Substitutions in a helical minibinder against RsfS

Target, ribosomal silencing factor RsfS from Deinococci: MPDVVQRIVDALDDRRAKDIAVLDLRRASETLDYFIVATGESSLQLRALEESVRDKLEAVGVRPKGVEGPSTRWVLLDYGFVVVHIMSPEARDFYDLEGLWADAERLEVTPTPPAATPPA

Starting binder, 72 residues: MSREEEREAKRELFRAVERQLGEAYFAVLDIFDEAIEAADDEDREEIEEAKEEFQEEGTRLMNEILEELKRL

The predicted pose of the binder on its target:
């Protein structure tokens, strides 16, 4: 999993996002590389999750190419090769991006860096 | 247009369509919810049924559109 993707996962976990999913789209799409989908329970939490991701990536010099939101139901952060979707439960169920991309590989999410690398 | 510029343009198209579909969809849901709250008992059930139909058809349409964009 690319370093930027891991940092985004960690930022979402830092603000207690639910059901963080990483979709590897590289085998399913010629134009999209990674989607990250996470759930926030309130508009306030959606805003906090967005800020956490932006702050964590800015610390390593990575800036978004586009930002949509926050709305009461979802936020989109476009980093180019990875697009982050932070959604209310209603929006997540309704969009069902994981179903749309059911043929993509779903990566294992480990929010806290381990002290040792797990066996392959 | 270079290959990298073409990929970027397709990503921007995918992102923009995804964004606009979400914004439009939830704006309409909010309109339904306001109408439901304001309705009397007779009208409320009818409006709720219309909302449910919008959700079903809207999801199907958005899925079809996003499936087409996946092929770019």
């Amino acid at each position: 999993m690319p370093d930027v993707v891991q940092r985004i996962v960690d930022a979402l976990d830092d603000r207690r996002a639910k059901d963080i999913a990483v979709l590897d789209l590289r085998r399913a799409s010629e134009t999209l590389d990674y989607f990250i989908v996470a759930t926030g329970e309130s508009s306030l939490q959606l805003r906090a999750l967005e800020e956490s991701v932006r702050d964590k990536l800015e610390a390593v010099g990575v800036r978004p190419k586009g930002v949509e939101g926050p709305s009461t139901r979802w936020v989109l952060l476009d980093y180019g090769f990875v697009v982050v979707h932070i959604m209310s439960p209603e929006a997540r169920d309704f969009y069902d991006l994981e179903g749309l991309w059911a043929d993509a590989e779903r990566l294992e999410v480990t929010p806290t860096p381990p002290a040792a690398t797990p066996p392959a | 247009m270079s290959r990298e510029e073409e990929r970027e343009a397709k990503r921007e198209l995918f992102r923009a369509v995804e964004r606009q579909l979400g914004e439009a969809y939830f704006a309409v849901l909010d309109i339904f919810d306001e109408a439901i709250e304001a309705a009397d008992d007779e009208d409320r059930e009818e409006i709720e049924e219309a909302k449910e139909e919008f959700q079903e058809e809207g999801t199907r349409l958005m899925n079809e559109i996003l499936e087409e964009l996946k092929r770019l």

The site on RsfS spanned a loop (E30 to D33), a set of strands (including E68, W74, L76, D78 and H85) and a helical stretch (including E90, F94, Y95 and L100). The binder's first helix ran across all three, while its second helix met the target around F94 to W101. All structures and changes in binding described here were computed, and none was measured.

Mutant 1. Should R7→K be adopted, the target was predicted to be held about as tightly. In helix 1 of the binder, R7 had touched target T31, hydrogen-bonded to the backbone of target E30 and formed a salt bridge with target D33. The mutant could not be placed reliably, but keeping the positive charge may have been enough. The starting design remained the baseline.

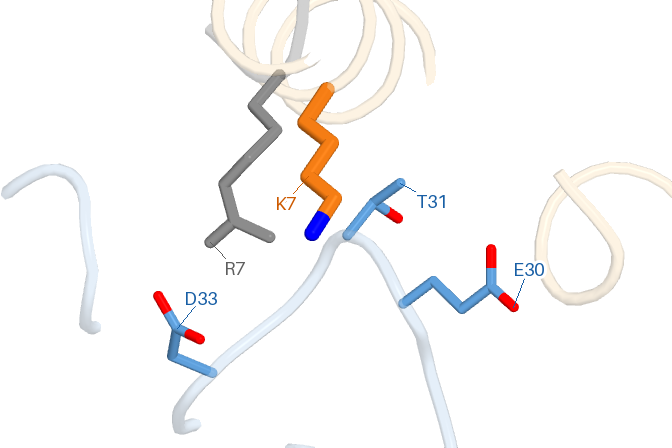
R7→K near target E30, T31 and D33, with the old side chain gray, the new one orange and target residues blue. These views use one predicted model apiece and draw its polar contacts as dashes; some don't hold up in repeat predictions, and the text doesn't count them.

Mutant 2. In simulations of the complex, the L21→M mutant was predicted to bind about as favorably as the baseline. Neither side chain made a steady target contact from this helix 1 position, so exchanging one hydrophobic residue for another probably changed little. L21 stayed.

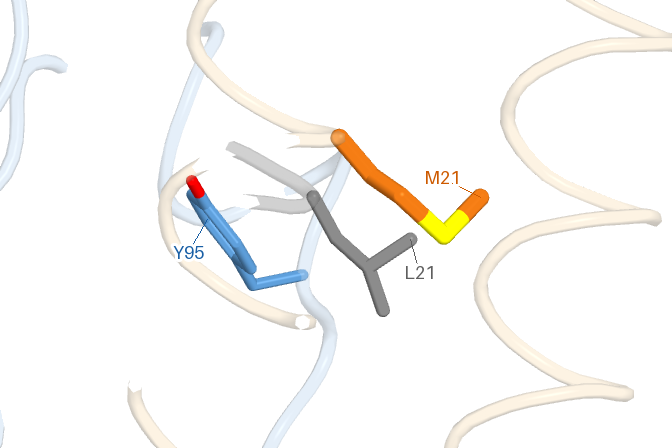
L21→M beside target Y95.

Mutant 3. Predicted affinity after G22→S, Y25→M and E67→N was reduced. The backbone of binder G22 had hydrogen-bonded to target Y95, Y25 had rested on target F94, and E67, in helix 2, had touched target L100. With three substitutions and an uncertain binding geometry, the loss could not be assigned to any one. None was kept.

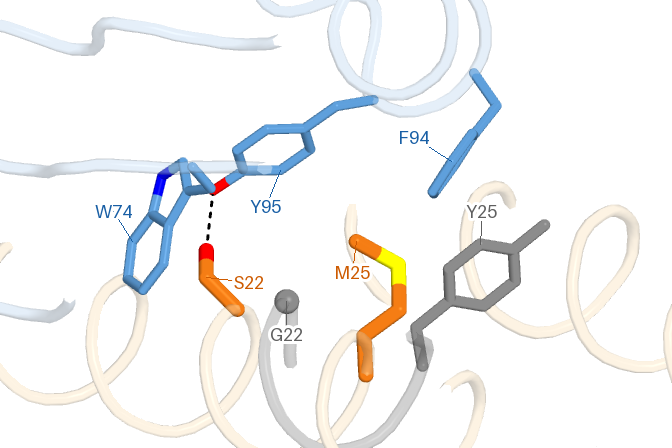
G22→S and Y25→M with target W74, F94 and Y95.

Mutant 4. The mutant combining R7→E, R15→Q and L66→I was a worse predicted binder than the baseline. Binder R7 and R15 had paired with target D33 and D78, respectively, and L66 had leaned on target L100. Reversing one charge and removing another plausibly suited these acidic partners poorly, though the new contacts were unresolved and I66 could have contributed. The set was dropped.

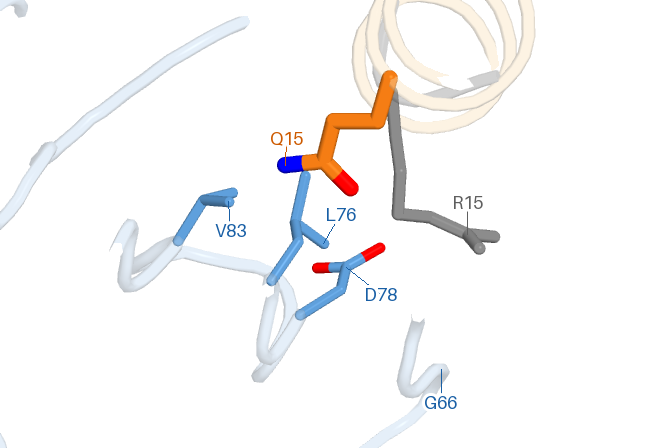
R15→Q, laid onto the earlier design's pose, with target G66, L76, D78 and V83.

Mutant 5. Against the target, F26→E made for a worse binder in the prediction. The ring of F26, in helix 1, had lain against target R73, E90 and A91. No dependable placement emerged for the mutant, but glutamate would give up that broad nonpolar face and bring a negative charge near target E90. F26 was retained.

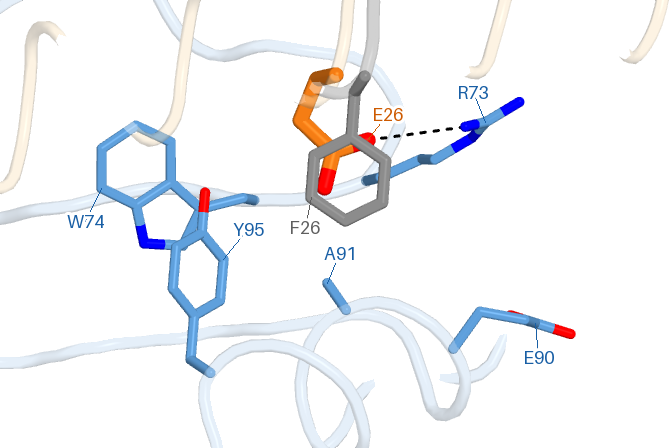
F26→E among target R73, W74, E90, A91 and Y95.

Mutant 6. For K10→V, the computed call was far better. Both side chains touched target T31 from helix 1, so the local contacts did not explain the size of the gain, although a compact nonpolar group may suit threonine's methyl. Elsewhere, binder R15 reached target G66 and gained a salt bridge with target E68, while binder F14 lost target F35. This mutant became the baseline.

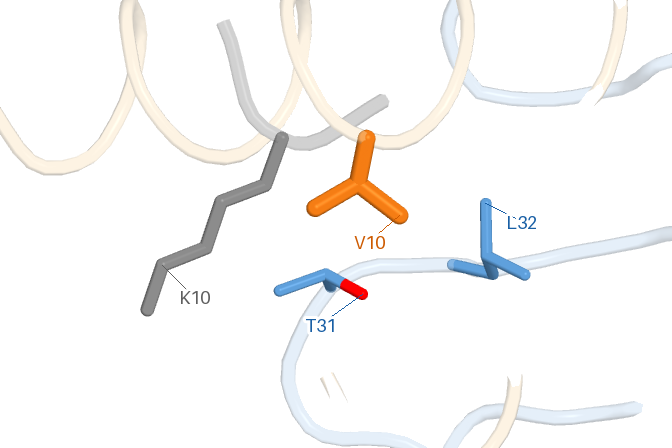
K10→V beside target T31 and L32.

Mutant 7. Should Y25→N, D30→S and E67→P be adopted, the target was expected to be held much more weakly. The original residues had supplied a ring against target F94, a salt bridge with target R73 and a contact with target L100, respectively. The mutant's position on the target was uncertain. Proline may also have disrupted helix 2, but its share could not be separated. All three were discarded.

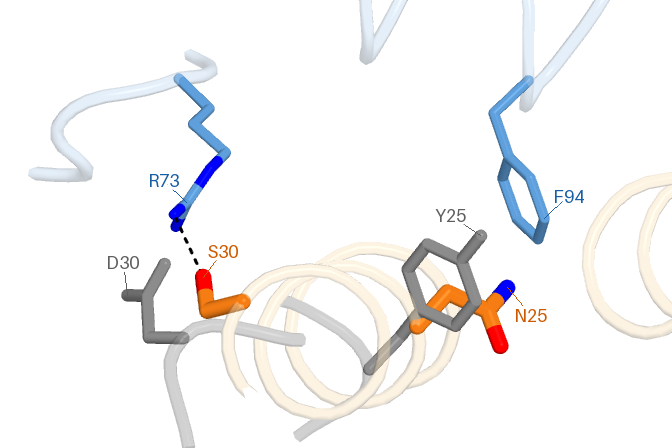
Y25→N and D30→S with target R73 and F94.

Mutant 8. In simulations, the G22→V mutant was predicted to bind far less favorably than the baseline. Binder G22 had only grazed target F94 and Y95. The mutant gave no trustworthy geometry, but glycine probably let helix 1 approach these rings more closely than a branched side chain could, a reading consistent with the serine in mutant 3. G22 stayed.

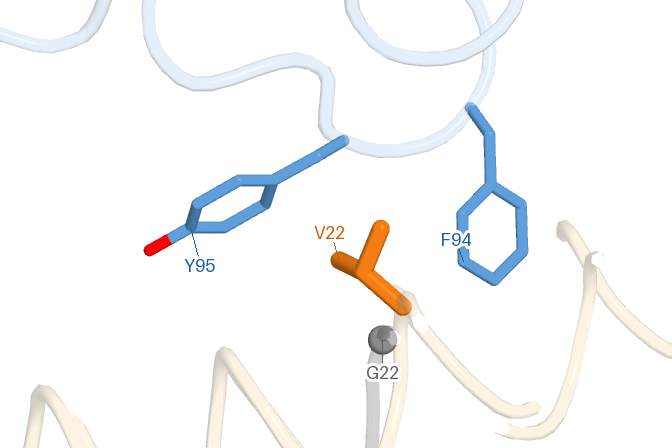
G22→V facing target F94 and Y95.

Mutant 9. Computed affinity after E18→M and T59→K was improved. In helix 1, E18 had hydrogen-bonded to target H85 and touched Y95. M18 gave up the H85 bond but nestled against target H85, Y95 and L97, keeping its backbone hydrogen bond to Y95. In helix 2, T59 had only brushed target F94, whereas K59 formed a salt bridge with target D93 and hydrogen-bonded to its backbone. Better nonpolar filling, the new charge pair or both could have helped. Both substitutions entered the baseline.

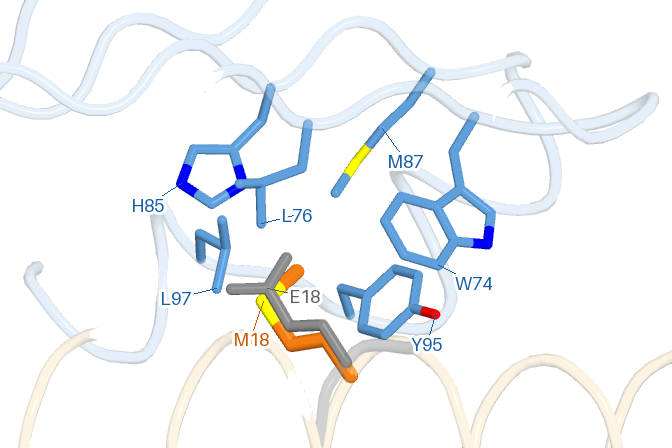
E18→M among target W74, L76, H85, M87, Y95 and L97.

Mutant 10. The mutant with R19→A and F26→D was modelled as a worse binder than the baseline. Binder A19 still touched target E68 and W74 but lost the salt bridge with E68. D26 gained a salt bridge with target R73 while giving up target E90, A91 and F94. The new charge pair apparently did not repay the combined losses, and neither substitution was kept.

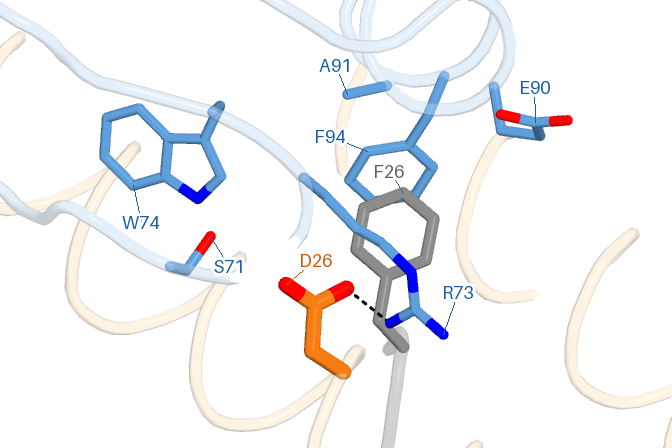
F26→D with target S71, R73, W74, E90, A91 and F94.

Mutant 11. Together, L66→F and K70→N made for a far worse predicted binder. In helix 2, F66 extended the contact with target L100 to Y95 and L97, while binder M18 lost L97, perhaps through crowding. K70 had touched target L100 and W101, hydrogen-bonded to the L100 backbone and formed a salt bridge with target D103. The shorter, neutral N70 kept only W101. Either substitution could have been costly, and the baseline stood.

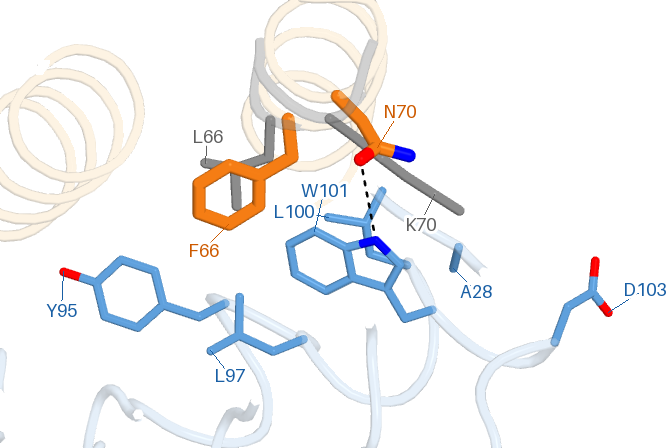
L66→F and K70→N with target A28, Y95, L97, L100, W101 and D103.

Mutant 12. For R11→A, M18→R and N63→Y, the computed call was far worse. Binder R11 had touched target L32 and G80 and formed a salt bridge with D78; A11 held no steady contact. R18 kept target Y95 but lost H85, L97 and the backbone hydrogen bond, suggesting a poor fit for a charge in this largely nonpolar patch. Y63 added a helix 2 contact with target L100, which did not rescue the combination. It was set aside.

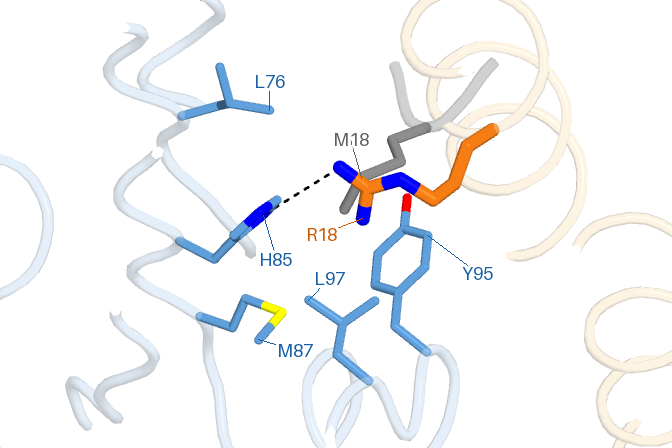
M18→R among target L76, H85, M87, Y95 and L97.

Mutant 13. Should F14→Y, L29→I and M62→K be adopted, the target was predicted to be held more tightly. Binder F14 had touched target L32; Y14 instead lay against target F35, L76 and H85 and hydrogen-bonded to H85. K62 preserved methionine's contacts with target F94 and Y95 and added hydrogen bonds to both backbones. Position 29 remained marginal, skimming target R73 instead of E90. Adding polar tips while retaining nonpolar contact plausibly helped, though no substitution was tested alone. All three joined the baseline.

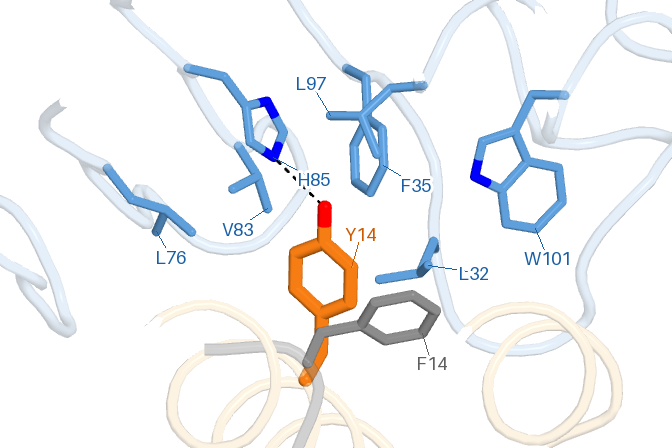
F14→Y with target L32, F35, L76, V83, H85, L97 and W101.

Mutant 14. In simulations, the K62→W mutant was predicted to bind less favorably than the baseline. Binder W62 touched target F94, Y95 and now L100, and still hydrogen-bonded to the Y95 backbone, but lost the bond to F94. Binder G22 also lost its hydrogen bond to target Y95, and M18 traded target L97 for H85. The bulky ring seemed to unsettle neighboring contacts, and K62 was retained.

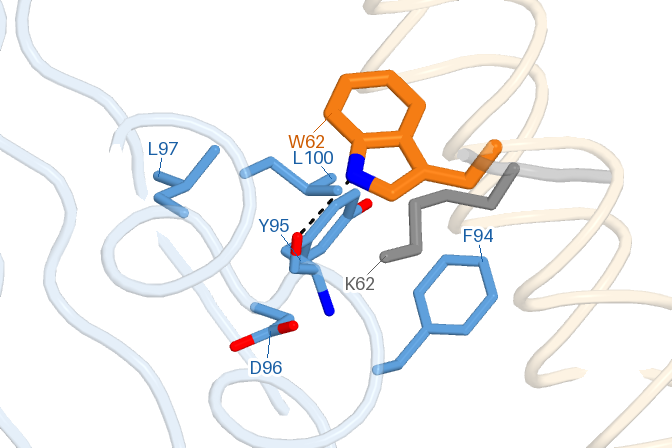
K62→W with target F94, Y95, D96, L97 and L100.

Mutant 15. Predicted affinity after R15→Y, R19→E and L72→F was greatly reduced. Binder R15 had formed salt bridges with target E68 and D78, and R19 with E68. Y15 touched only target L76 and V83, E19 touched only target W74, and binder Y14 lost its hydrogen bond to target H85. The terminal F72, like leucine, scarcely reached target T31. Lost charge pairing along the strands was the likeliest cause, and the set was rejected.

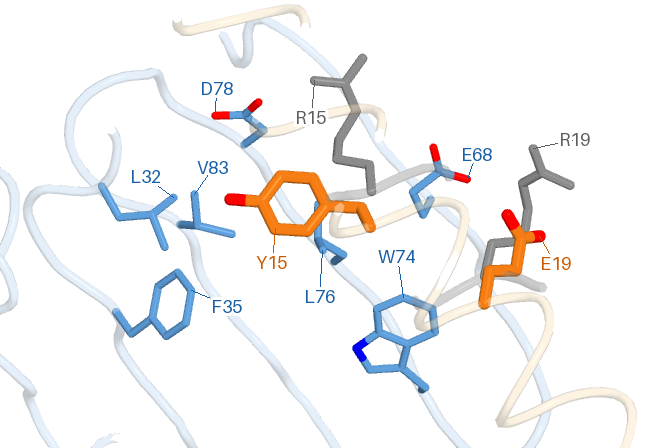
R15→Y and R19→E with target L32, F35, E68, W74, L76, D78 and V83.

Mutant 16. The mutant with G58→H, K62→F and K70→L was modelled as a far worse binder than the baseline. Where glycine had hardly met target F94, H58 touched F94 and Y95 and hydrogen-bonded to Y95. F62 lay against target W74, Y95 and L97 without lysine's two hydrogen bonds. L70 kept target W101 and gained a backbone hydrogen bond to target S29, but lost L100 and the D103 salt bridge. As in mutants 11 and 14, new contacts seemingly failed to replace a helix 2 lysine's polar bonds. None was kept.

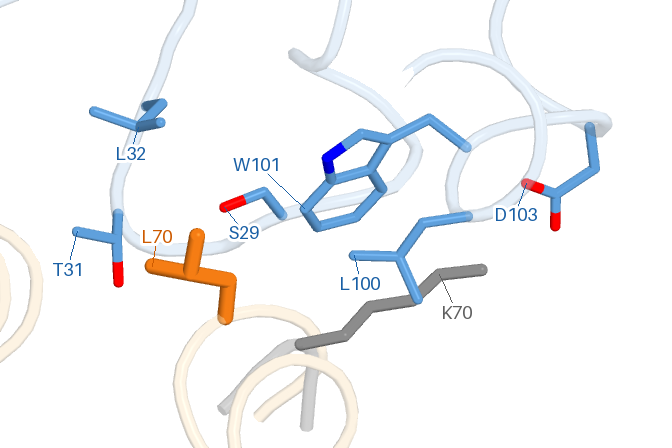
K70→L with target S29, T31, L32, L100, W101 and D103.

Mutant 17. Against the target, L72→Q left predicted binding essentially unchanged. Leucine at the binder's C-terminus had only grazed target T31, and glutamine made no lasting contact, so there was probably little to lose. L72 stayed.

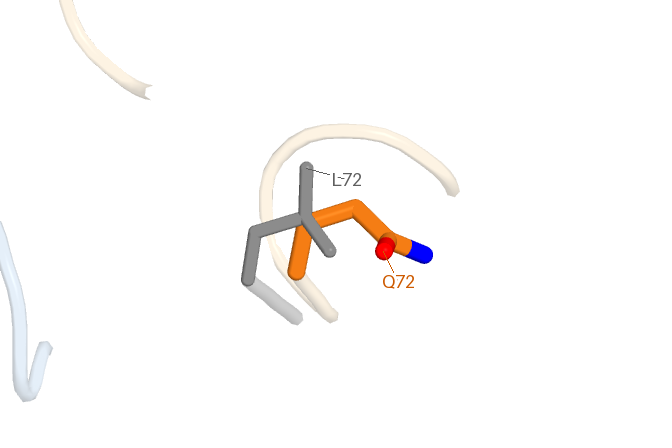
L72→Q, with no target residue close enough to be drawn.

Mutant 18. For F26→L, the computed call was worse. Binder L26 kept target R73 and E90 but lost A91 and F94, and binder D33 came close to the like-charged target E90. Taken with mutants 5 and 10, this suggested that the position needed the ring's breadth as well as its nonpolar character. F26 was retained.

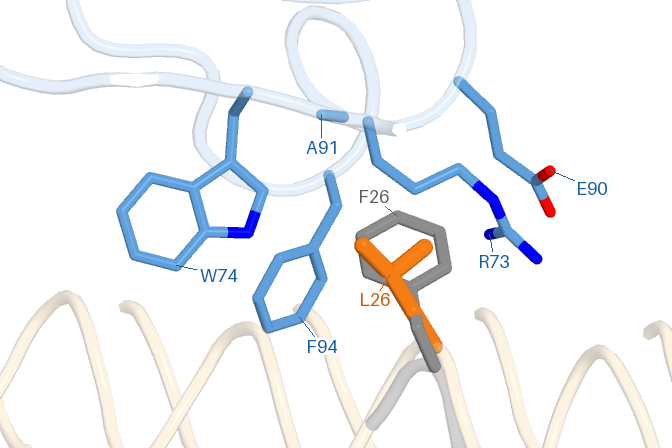
F26→L among target R73, W74, E90, A91 and F94.

The best design overall was mutant 13, carrying K10→V, F14→Y, E18→M, L29→I, T59→K and M62→K. It had a confidently modelled interface and was predicted to bind far better than the start.

Final sequence: MSREEEREAVRELYRAVMRQLGEAYFAVIDIFDEAIEAADDEDREEIEEAKEEFQEEGKRLKNEILEELKRL

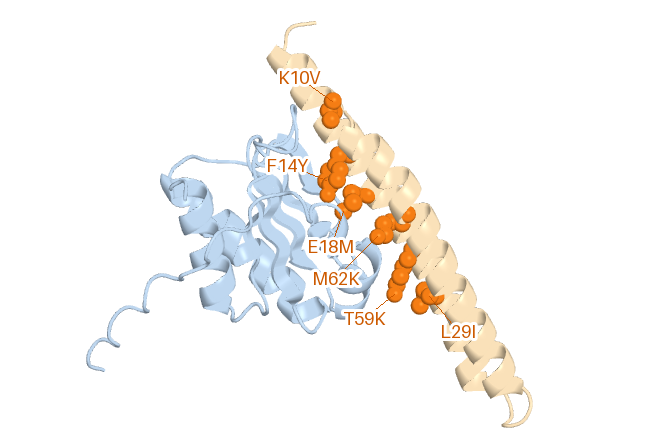
The final complex, with the target pale blue, the binder pale orange and side chains that differ from the start as orange spheres.

For this target, the predictions favored a nonpolar center bordered by positive charges. In binder helix 1, that meant valine at 10 against target T31, tyrosine at 14 reaching target H85, methionine at 18 against target L76, Y95 and L97, glycine at 22 beside target Y95, and rings at 25 and 26 on target F94. Arginines at 11, 15 and 19 matched target D78 and E68, while binder 7, facing target D33, accepted arginine or lysine. Binder D30 paired with target R73. In helix 2, the favored residues were lysines at 59, 62 and 70, serving target D93, the F94 and Y95 backbones, and D103, respectively, with L66 against target L100.

The clearest things to avoid, from single substitutions, were valine at binder 22, a smaller or acidic residue at 26 and tryptophan at 62. Combined substitutions also argued, less directly, against removing the arginines or K70, placing arginine at 18 or putting proline in helix 2. Positions 21 and 72 tolerated the changes tried. Extra contacts were not enough for better predicted binding when they came with the loss of salt bridges or backbone hydrogen bonds.